The target, an adhesin domain-containing protein from Bacteroidota: MKKYFFLLLVVALSLTVNAQNKSETEPYLTKSFAGESLSKVTAETSGGNITVTGVDPSQSKVEVFVSQNNNRKTLTDEELQSKINEDYDLDVSVKNHELTVTAKSKRRITDWKKALSFSFKIYIPKNAAADLTTSGGNISLANLSGNKGFTTSGGNLNLEALEGKTKGATSGGNINLSNSKDDMDVSTSGGNIRAEKSSGNISIVTSGGSINMEDLNGKIKATTSGGNVKGKTIAGELNASTSGGNVSLHNLTCALKAATSGGNIDVSVKNLGSYLSLYNSAGKVNLEIPKSIGIDLKLSAMKISTGTLENFNGTNSNEEIKGTVNGGGIPVTVEAGSGKIDIVFN

The starting design, a 91-residue minibinder: MSEEKRKVLEKFQEEFIEEVRKVLEKQEEEGRPGEFTYEDFDALLAAFNRKANEYINKYGEYAEDIEKIQEVFSDPQIFREEVAEIAEKLQ

Computed backbone of the complex, before any changes:
């Protein structure tokens, strides 16, 4: 009886949301850096969120928010100031064009209820570099073009309108990436990854989560172990793999390598790239590719079903098809192990 | 909510509660019973999301509901408060 309460309450809360209180907390500290020549920010906190937004340099500033984890008694402003001064080193300063925004505990705090949470909203020039760390909060980046490195342990990564080199990791949280370009390397262990409207050299990796991709262009690597890999409207070159999940890729204009062990592969190609390779140990492979194209076809499975093979020259059995279609050209290899292959030419 | 959907969500919840129980055991072994660190919560959120994704893959018809729970728990304060409440009831 009591165990139903938590999940039912969370579901009901998400349906009734939101009462939402917008944050009624004013910033603990606001510090302007307008007129400063800022080339980099380094930020570190525990328990709180870090948000960094690229702005006109005349608007550069830092807002610091502090919250209690013990709801039984709200501290007065004076009590809060005293607790901060006693237990923490809060540094919001510039030296050599580098902005430092850190909140560090002066002593080991083993109970989260006794700790404060410090969140930072940081506004810096678009081209500034960023090096960000939190252990429990979310990291959100928007409108930045400098080198960016960031890590959280438990929170989400929310990434929008980024250019230049982007490298981020979380352990427990989800990753959302949109409207970004150039080099992007993001990973999580437990969370899902969504990437959309982005281009360049993209590496997205999770272990436990699913990967969802939409409107990507470039050299893309998408890897998970336990989740599904889904994609729509992808151009360039895609390497997609999972172990336990399904691979579902549609409206492709790319060279493709895709693999799973335990799941199904469902692929439809709008325009064939320079190669197509699909590997599955035991599941079903459904492949749709354009007709009237020269391909070097190699299929291997327990059962193969094809449509009409145009101008086919080679060997054709229920378990193996090898040969050329329309004089050959683009290699198309599908291996399904003990599973099935179903190919349709449109 | 259908009875079948409720049973699936209850099983998901029970498996997550077991992860909380493991953290409580770790706290006792480390001499800090009932004292949660941010690292404890981060490990539990990772476990929650891994378990949620297992259920999404296995029970695709319930994926939207489970994803809504993940979205609520993406607020770290909400997640920590729910874990603390679960831990209190386990003691």
């Amino acid at each position: 009886m009591k165990k139903y309460f938590f999940l039912l309450l969370v579901v009901a809360l998400s349906l009734t949301v939101n009462a939402q209180n917008k944050s009624e907390t004013e910033p603990y500290l606001t510090k302007s850096f307008a007129g400063e020549s800022l080339s980099k920010v380094t930020a570190e906190t525990s328990g709180g969120n870090i948000t960094v937004t690229g702005v006109d340099p005349s608007q550069s500033k830092v807002e610091v928010f502090v919250s209690q984890n013990n709801n039984r008694k709200t501290l007065t402003d004076e009590e809060l100031q005293s607790k901060i001064n006693e237990d923490y080193d809060l540094d919001v300063s510039v030296k050599n064009h580098e902005l430092t925004v850190t909140a560090k505990s002066k002593r080991r705090i083993t109970d989260w209820k006794k700790a404060l949470s410090f969140s930072f909203k940081i506004y810096i020039p678009k081209n500034a570099a960023a090096d960000l760390t939190t252990s429990g909060g979310n990291i959100s980046l928007a409108n930045l073009s400098g080198n960016k490195g960031f890590t959280t342990s438990g929170g989400n990564l929310n990434l929008e309108a980024l250019e230049g080199k982007t490298k981020g990791a979380t352990s427990g949280g989800n990753i959302n990436l949109s409207n970004s370009k150039d080099d992007m390397d993001v990973s999580t262990s437990g969370g899902n990854i969504r990437a959309e409207k982005s281009s360049g050299n993209i590496s997205i990796v999770t272990s436990g989560g699913s990967i969802n991709m939409e409107d990507l262009n470039g050299k893309i690597k998408a890897t998970t172990s336990g989740g599904n890999v889904k994609g729509k409207t992808i151009a360039g070159e895609l390497n997609a793999s999972t172990s336990g999940g399904n691979v579902s890729l549609h409206n492709l204009t790319c060279a493709l390598k895709a693999a799973t062990s335990g799941g199904n592969i469902d692929v439809s190609v709008k325009n064939l790239g320079s190669y197509l390779s699909l590997y599955n140990s035991a599941g079903k492979v459904n492949l749709e590719i354009p007709k009237s194209i020269g391909i070097d076809l190699k299929l291997s499975a327990m059962k193969i079903s094809t449509g009409t093979l145009e101008n086919f020259n080679g060997t054709n059995s229920n378990e193996e098809i090898k040969g050329t279609v329309n004089g050959g050209g683009i290699p198309v290899t599908v291996e399904a192990g003990s599973g099935k292959i179903d190919i349709v030419f449109n | 909510m259908s009875e079948e959907k409720r049973k699936v969500l209850e099983k998901f919840q029970e498996e997550f509660i077991e992860e909380v129980r493991k953290v409580l055991e770790k706290q006792e072994e480390e001499g800090r019973p009932g004292e949660f660190t941010y690292e404890d919560f981060d490990a539990l959120l990772a476990a929650f999301n891994r378990k949620a994704n297992e259920y999404i893959n296995k029970y695709g018809e319930y994926a939207e509901d489970i994803e809504k729970i993940q979205e609520v728990f993406s607020d770290p304060q909400i997640f920590r408060e729910e874990v603390a409440e679960i831990a209190e009831k386990l003691q």

The site spans a row of glycine-rich target loops, whose lack of side chains leaves backbone accessible, and the target's aromatic W112. Binder helix 2 lies along the loops, while binder Y38, F41, R80 and A84 gather around that tryptophan. All structures and outcomes here are predicted, and none is measured. Each step modifies the reference, the best design so far.

Problem: Compared with the starting design, does E10V/Y38H/D42K improve binding?

Solution: No, predicted binding declines sharply. Originally, binder E10 rests on target Y4, binder Y38 hydrogen-bonds to target N69 and S117, and binder D42 lies against target S153 and G154. The variant cannot be placed reliably, so no new contacts explain the loss.

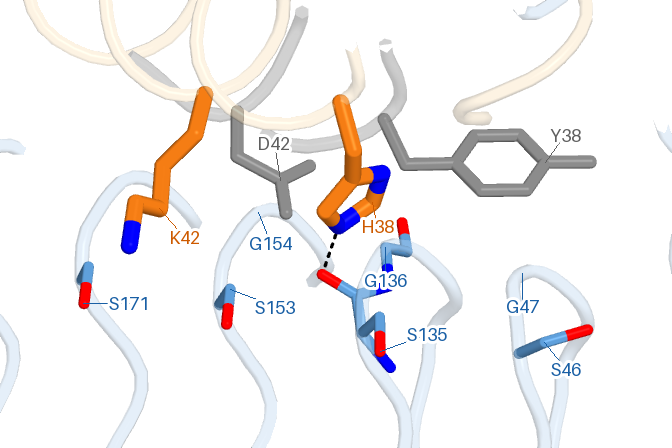
Y38H/D42K near target S46, G47, S153 and G154, with old side chains gray, new ones orange and target residues blue. These views use one predicted model apiece and draw its polar contacts as dashes; the text follows the consensus of the predictions, so the two can differ.

Problem: Can D42Y/Q77F out-bind the reference?

Solution: No, it is predicted to fall short. Binder D42 sits against target S153 and G154, while binder Q77 only grazes the target. An aromatic ring at 42 may crowd that loop, but the variant's placement is too uncertain to tell.

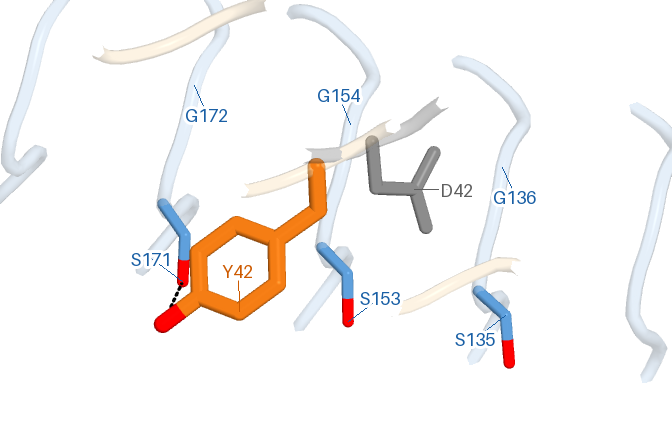
D42Y beside target S135, G136, S153 and G154.

Problem: Does Y38W/F41D reduce binding?

Solution: Yes, it reduces computed binding. Binder W38 retains packing against target S46, G47 and W112 but lacks tyrosine's hydrogen bonds to target N69 and S117. Binder D41 still meets target W112, though a carboxylate probably suits that ring less than phenylalanine does. The binder also shifts position.

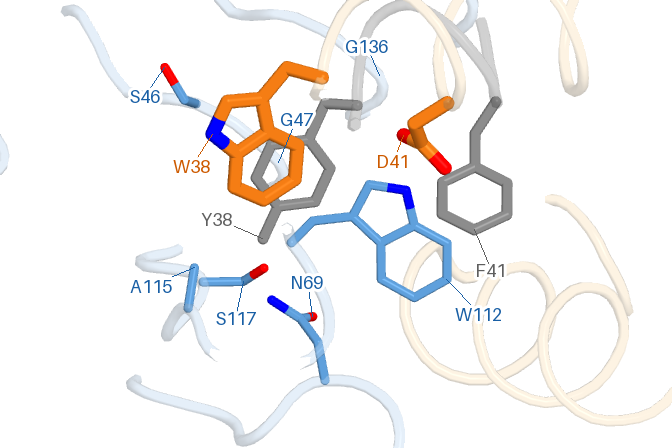
Y38W/F41D with target N69, W112, A115 and S117.

Problem: Does F41K/R80E/K89V reduce the binder's affinity?

Solution: Yes, predicted affinity drops steeply. In the reference, binder F41 and R80 both contact target W112, and the arginine hydrogen-bonds to the backbone of target G47 and G136. Binder K89 is peripheral. Glutamate cannot replace arginine as a donor, a plausible cost, though no dependable structure emerges to check it.

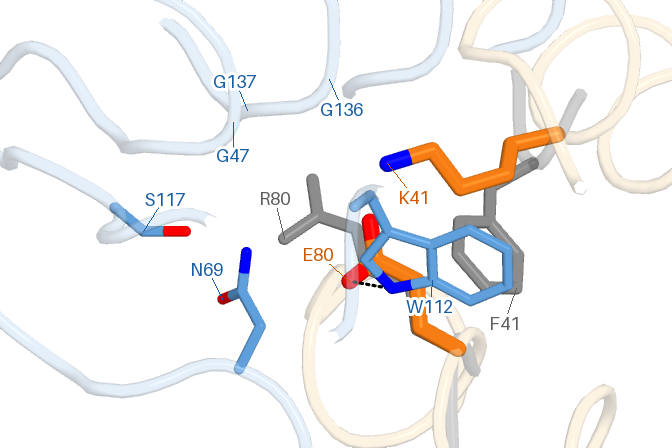
F41K/R80E near target G47, W112 and G136.

Problem: Compared with the reference, does F12D/F41I improve binding?

Solution: No, modelled binding declines greatly, and the binding geometry is uncertain. Binder F12 has no stable target contact, so aspartate there might disturb the binder's own fold. F41I also removes an aromatic partner of target W112.

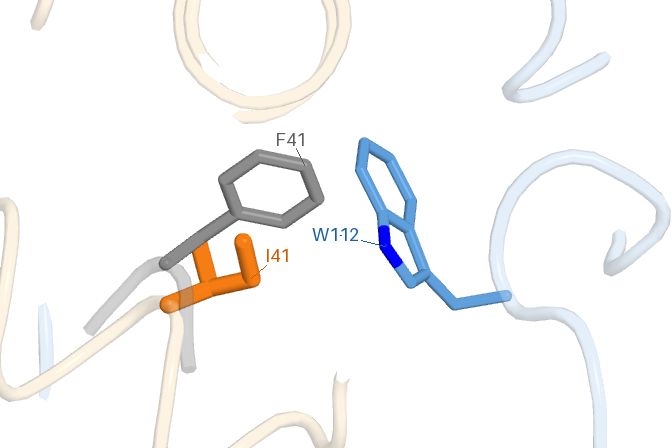
F41I beside target W112.

Problem: Can R50I/E82A out-bind the reference?

Solution: Yes, it is predicted to. Binder position 50 trades contact with target G208 for target G190, where a compact nonpolar side chain may fit well. Binder A82 now brushes target V11 and L15, and binder helix 1 gains packing against target F5 and F6. Neither substitution is tested alone, and both enter the reference.

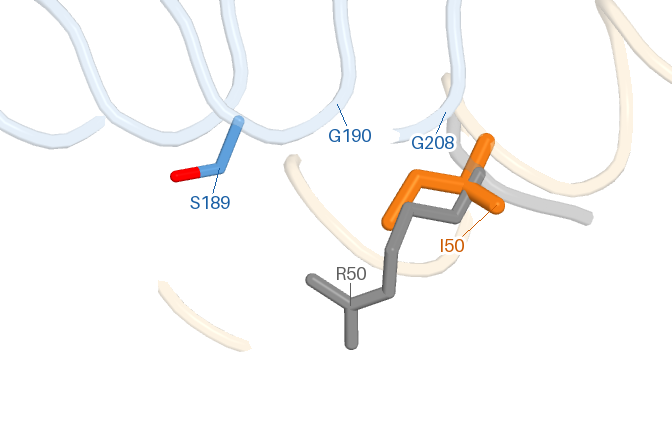
R50I with target S189, G190 and G208.

Problem: Does F73Y/A84D/K89E reduce binding?

Solution: No, predicted binding holds. Binder D84 gains a salt bridge to target K113, and binder Y73 a hydrogen bond to the backbone of target L7. However, binder position 89 loses its hydrogen bond to target Y4, and several contacts with target F6 disappear. Gains and losses may cancel, and the reference stays.

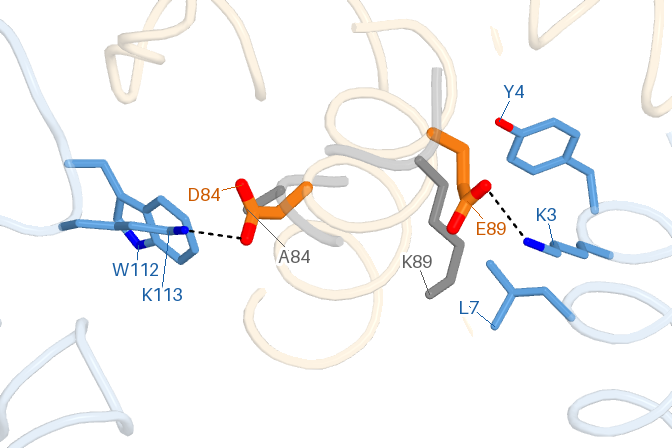
A84D/K89E near target K3, Y4, W112 and K113.

Problem: Does V72D/P76Y reduce the binder's affinity?

Solution: Yes, computed affinity seems to decrease. Binder position 72 exchanges nonpolar contact with target A12 for a hydrogen bond to target T16. Binder P76 spans target G136, G137 and N138, whereas tyrosine meets only the first, suggesting that the compact proline fits this loop better.

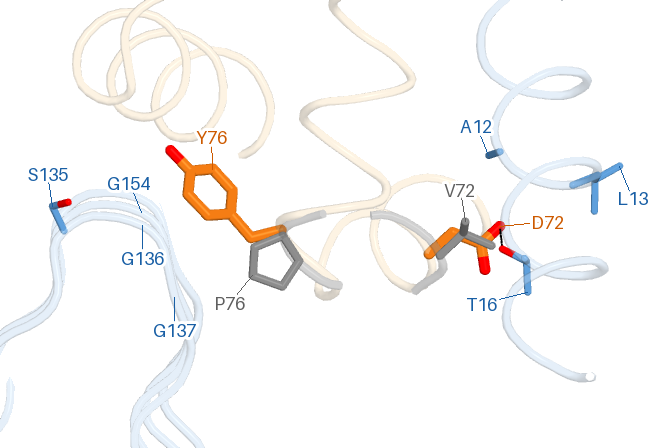
V72D/P76Y with target A12, T16, G136 and G137.

Problem: Compared with the reference, does Y38F/I50G/P76K improve binding?

Solution: No, predicted binding declines sharply. Without the hydroxyl, binder F38 keeps contact with target W112 but cannot hydrogen-bond to target N69 and S117. Binder G50 scarcely reaches target G190, and binder position 76 leaves the target's G136 loop for target G155. All three changes may contribute.

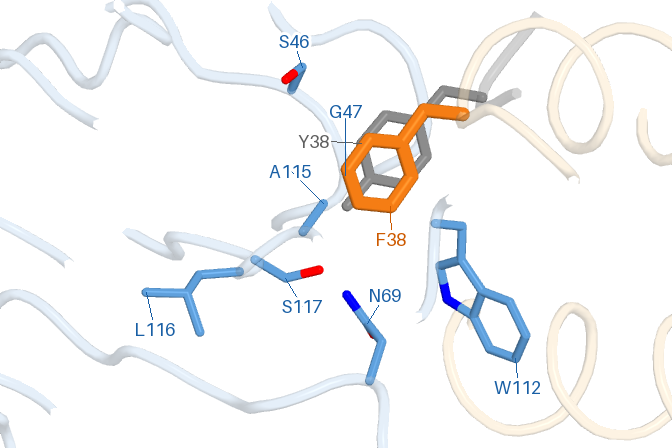
Y38F among target G47, N69, W112 and S117.

Problem: Can Q77V/A82M out-bind the reference?

Solution: No, it falls short in the prediction. Neither position has more than a glancing contact before or after. The binder shifts and helix 1 changes partners on the target's N-terminal helix, but the local contacts offer no clear explanation.

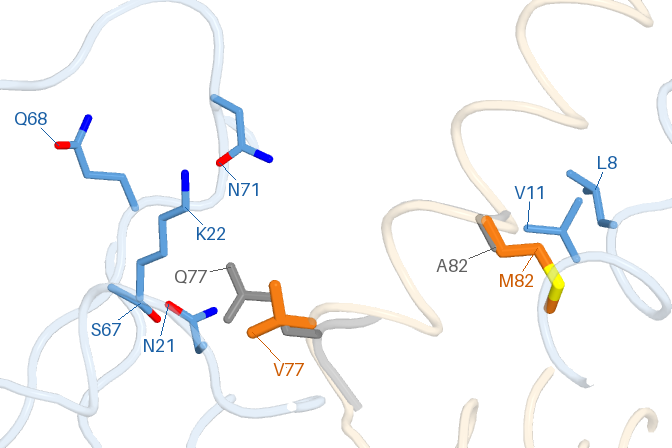
Q77V/A82M near target L8, V11, S67 and Q68.

Problem: Does Y38R/I69F/I86V reduce binding?

Solution: Yes, it greatly reduces modelled binding. Binder R38 merely skims target S135, giving up tyrosine's packing and both hydrogen bonds. Binder position 69 swaps target L8, L9 and A12 for target L7, which the shortened binder V86 no longer reaches. Flexible, charged arginine probably fills the tyrosine's place poorly, though its effect is not isolated.

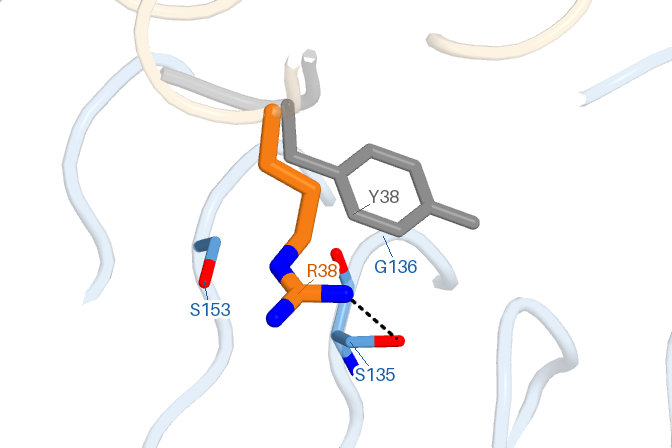
Y38R near target S135, G136 and S153, with the old binder overlaid on the new pose.

Problem: Does D42G/A84D reduce the binder's affinity?

Solution: No, predicted affinity seems to increase. Binder D84 forms a salt bridge with target K113, which alanine hardly reached. Binder G42 only lightly meets target S153 and G154, perhaps sparing the cost of burying aspartate's charge. Some contacts with target W112 are lost, and the credit cannot be divided. Both substitutions are carried forward.

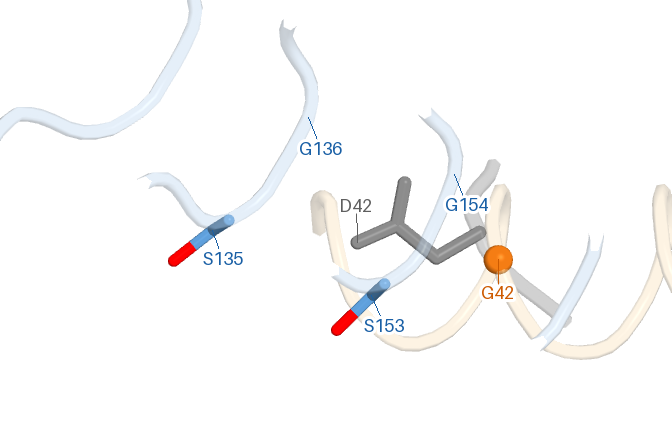
D42G facing target S135, G136, S153 and G154.

Problem: Compared with the reference, does Q13G/I69W/V72M improve binding?

Solution: No, computed binding is on a par. Binder position 13 loses hydrogen bonds to the backbone of target Y4, L7 and L8. As the binder shifts, its W69 settles against target F6, L7 and V10, and its M72 against target V10, L13 and S14. The new packing may offset the lost bonds, and the reference is unchanged.

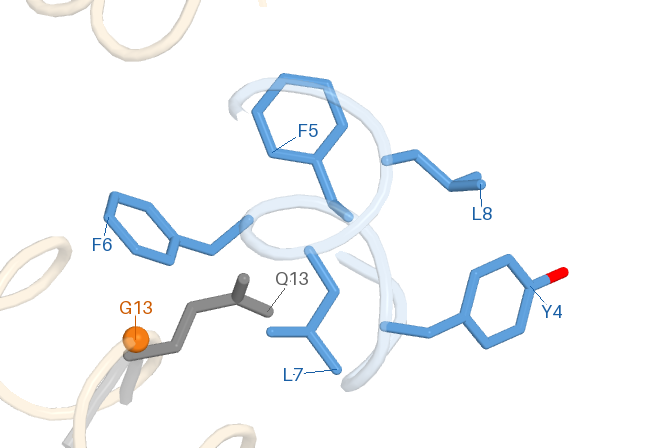
Q13G beside target Y4, F6, L7 and L8.

Problem: Can E35Y/I78E/R80I out-bind the reference?

Solution: No, it is expected to fall short. Binder Y35 lacks glutamate's hydrogen bond to target T110, and binder E78 puts a charge against nonpolar target L15. Binder I80 still touches target W112 but cannot bond to the backbone of target G136, so packing alone may be insufficient there.

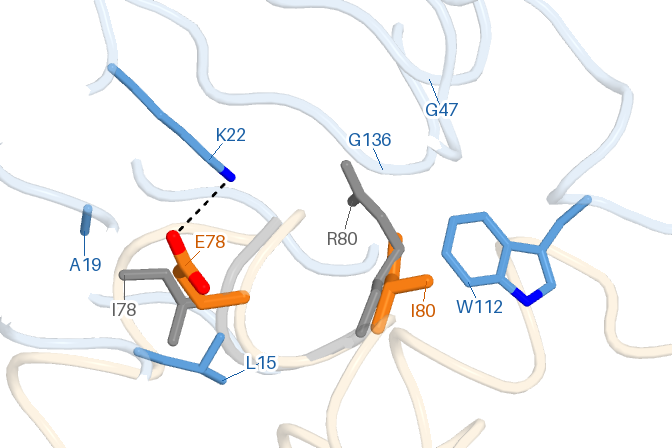
I78E/R80I with target L15, A19, W112 and G136.

Problem: Does M1V/Q13V/L45E reduce binding?

Solution: Yes, it reduces predicted binding. Binder position 1 loses target F6, and binder V13 offers packing without glutamine's hydrogen bonds. Binder L45 covers target G154 and G172, whereas glutamate meets only the latter and may be costly to bury against glycine.

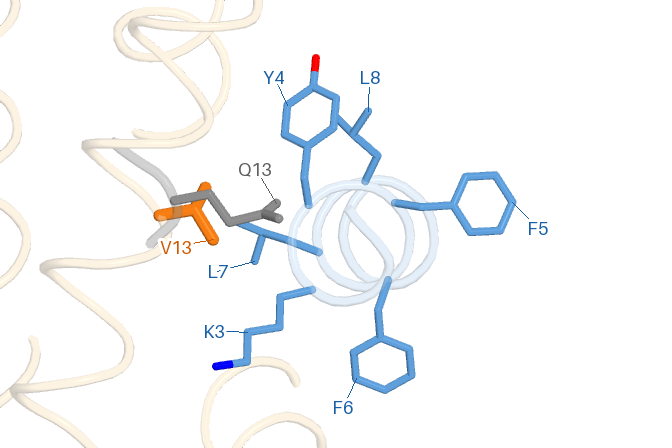
Q13V near target K3, Y4, L7 and L8.

Problem: Does D40E/F73Y/Q77E reduce the binder's affinity?

Solution: No, modelled affinity seems to increase. Binder position 77 goes from marginal contact to a salt bridge with target K22, and binder F36 regains its backbone hydrogen bond to target W112. Binder E40 and Y73 make no lasting target contact. The new charge pair is a plausible but unisolated cause, and all three substitutions are kept.

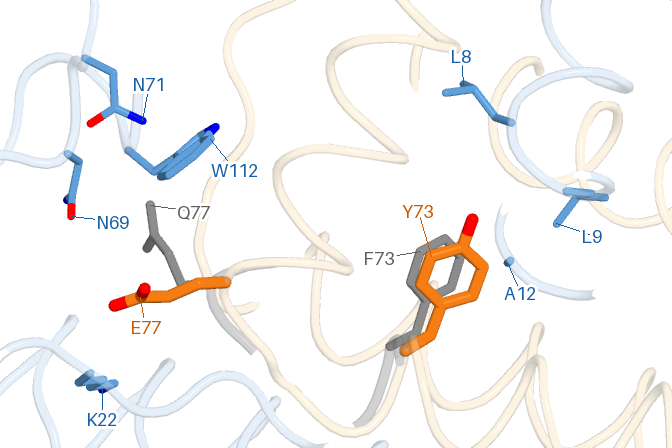
F73Y/Q77E with target A12, K22, N69 and W112.

The best design overall carries D40E/D42G/R50I/F73Y/Q77E/E82A/A84D and is predicted to bind far better than the start, with a confidently modelled interface: MSEEKRKVLEKFQEEFIEEVRKVLEKQEEEGRPGEFTYEEFGALLAAFNIKANEYINKYGEYAEDIEKIQEVYSDPEIFREAVDEIAEKLQ

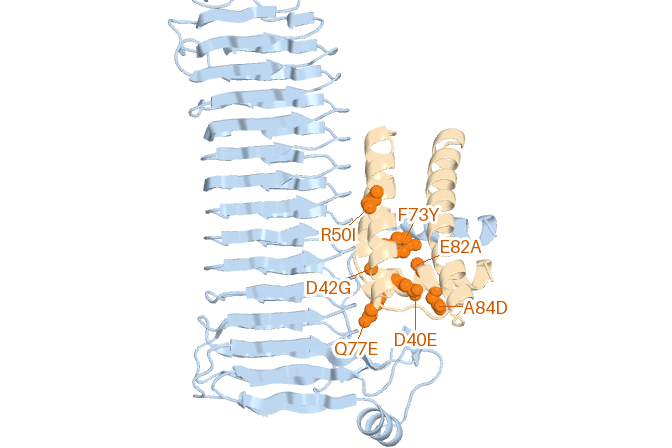
The final complex, with the target pale blue, the binder pale orange and side chains that differ from the start as orange spheres.

Because substitutions always come in groups, the preferences at single positions are inferred. Around target W112, the predictions favor keeping binder Y38, whose ring packs while its hydroxyl bonds to target N69 and S117, along with aromatic binder F41 and binder R80, a donor to the backbone of target G136. Every step that replaces one of these lowers predicted binding.

Along the glycine-rich loops, the predictions favor a minimal side chain at binder 42, nonpolar ones at binder 45 and 50, and proline at binder 76. Binder N49, N53 and N57 hydrogen-bond to the exposed target backbone, though no step tests them. Acidic side chains at binder 77 and 84 appear to suit target K22 and K113, while contacts with the target's N-terminal helix vary and give less guidance. The predictions argue against bulk at binder 42, charge at binder 41 or 45, and losing the hydrogen bonds at binder 38 and 80.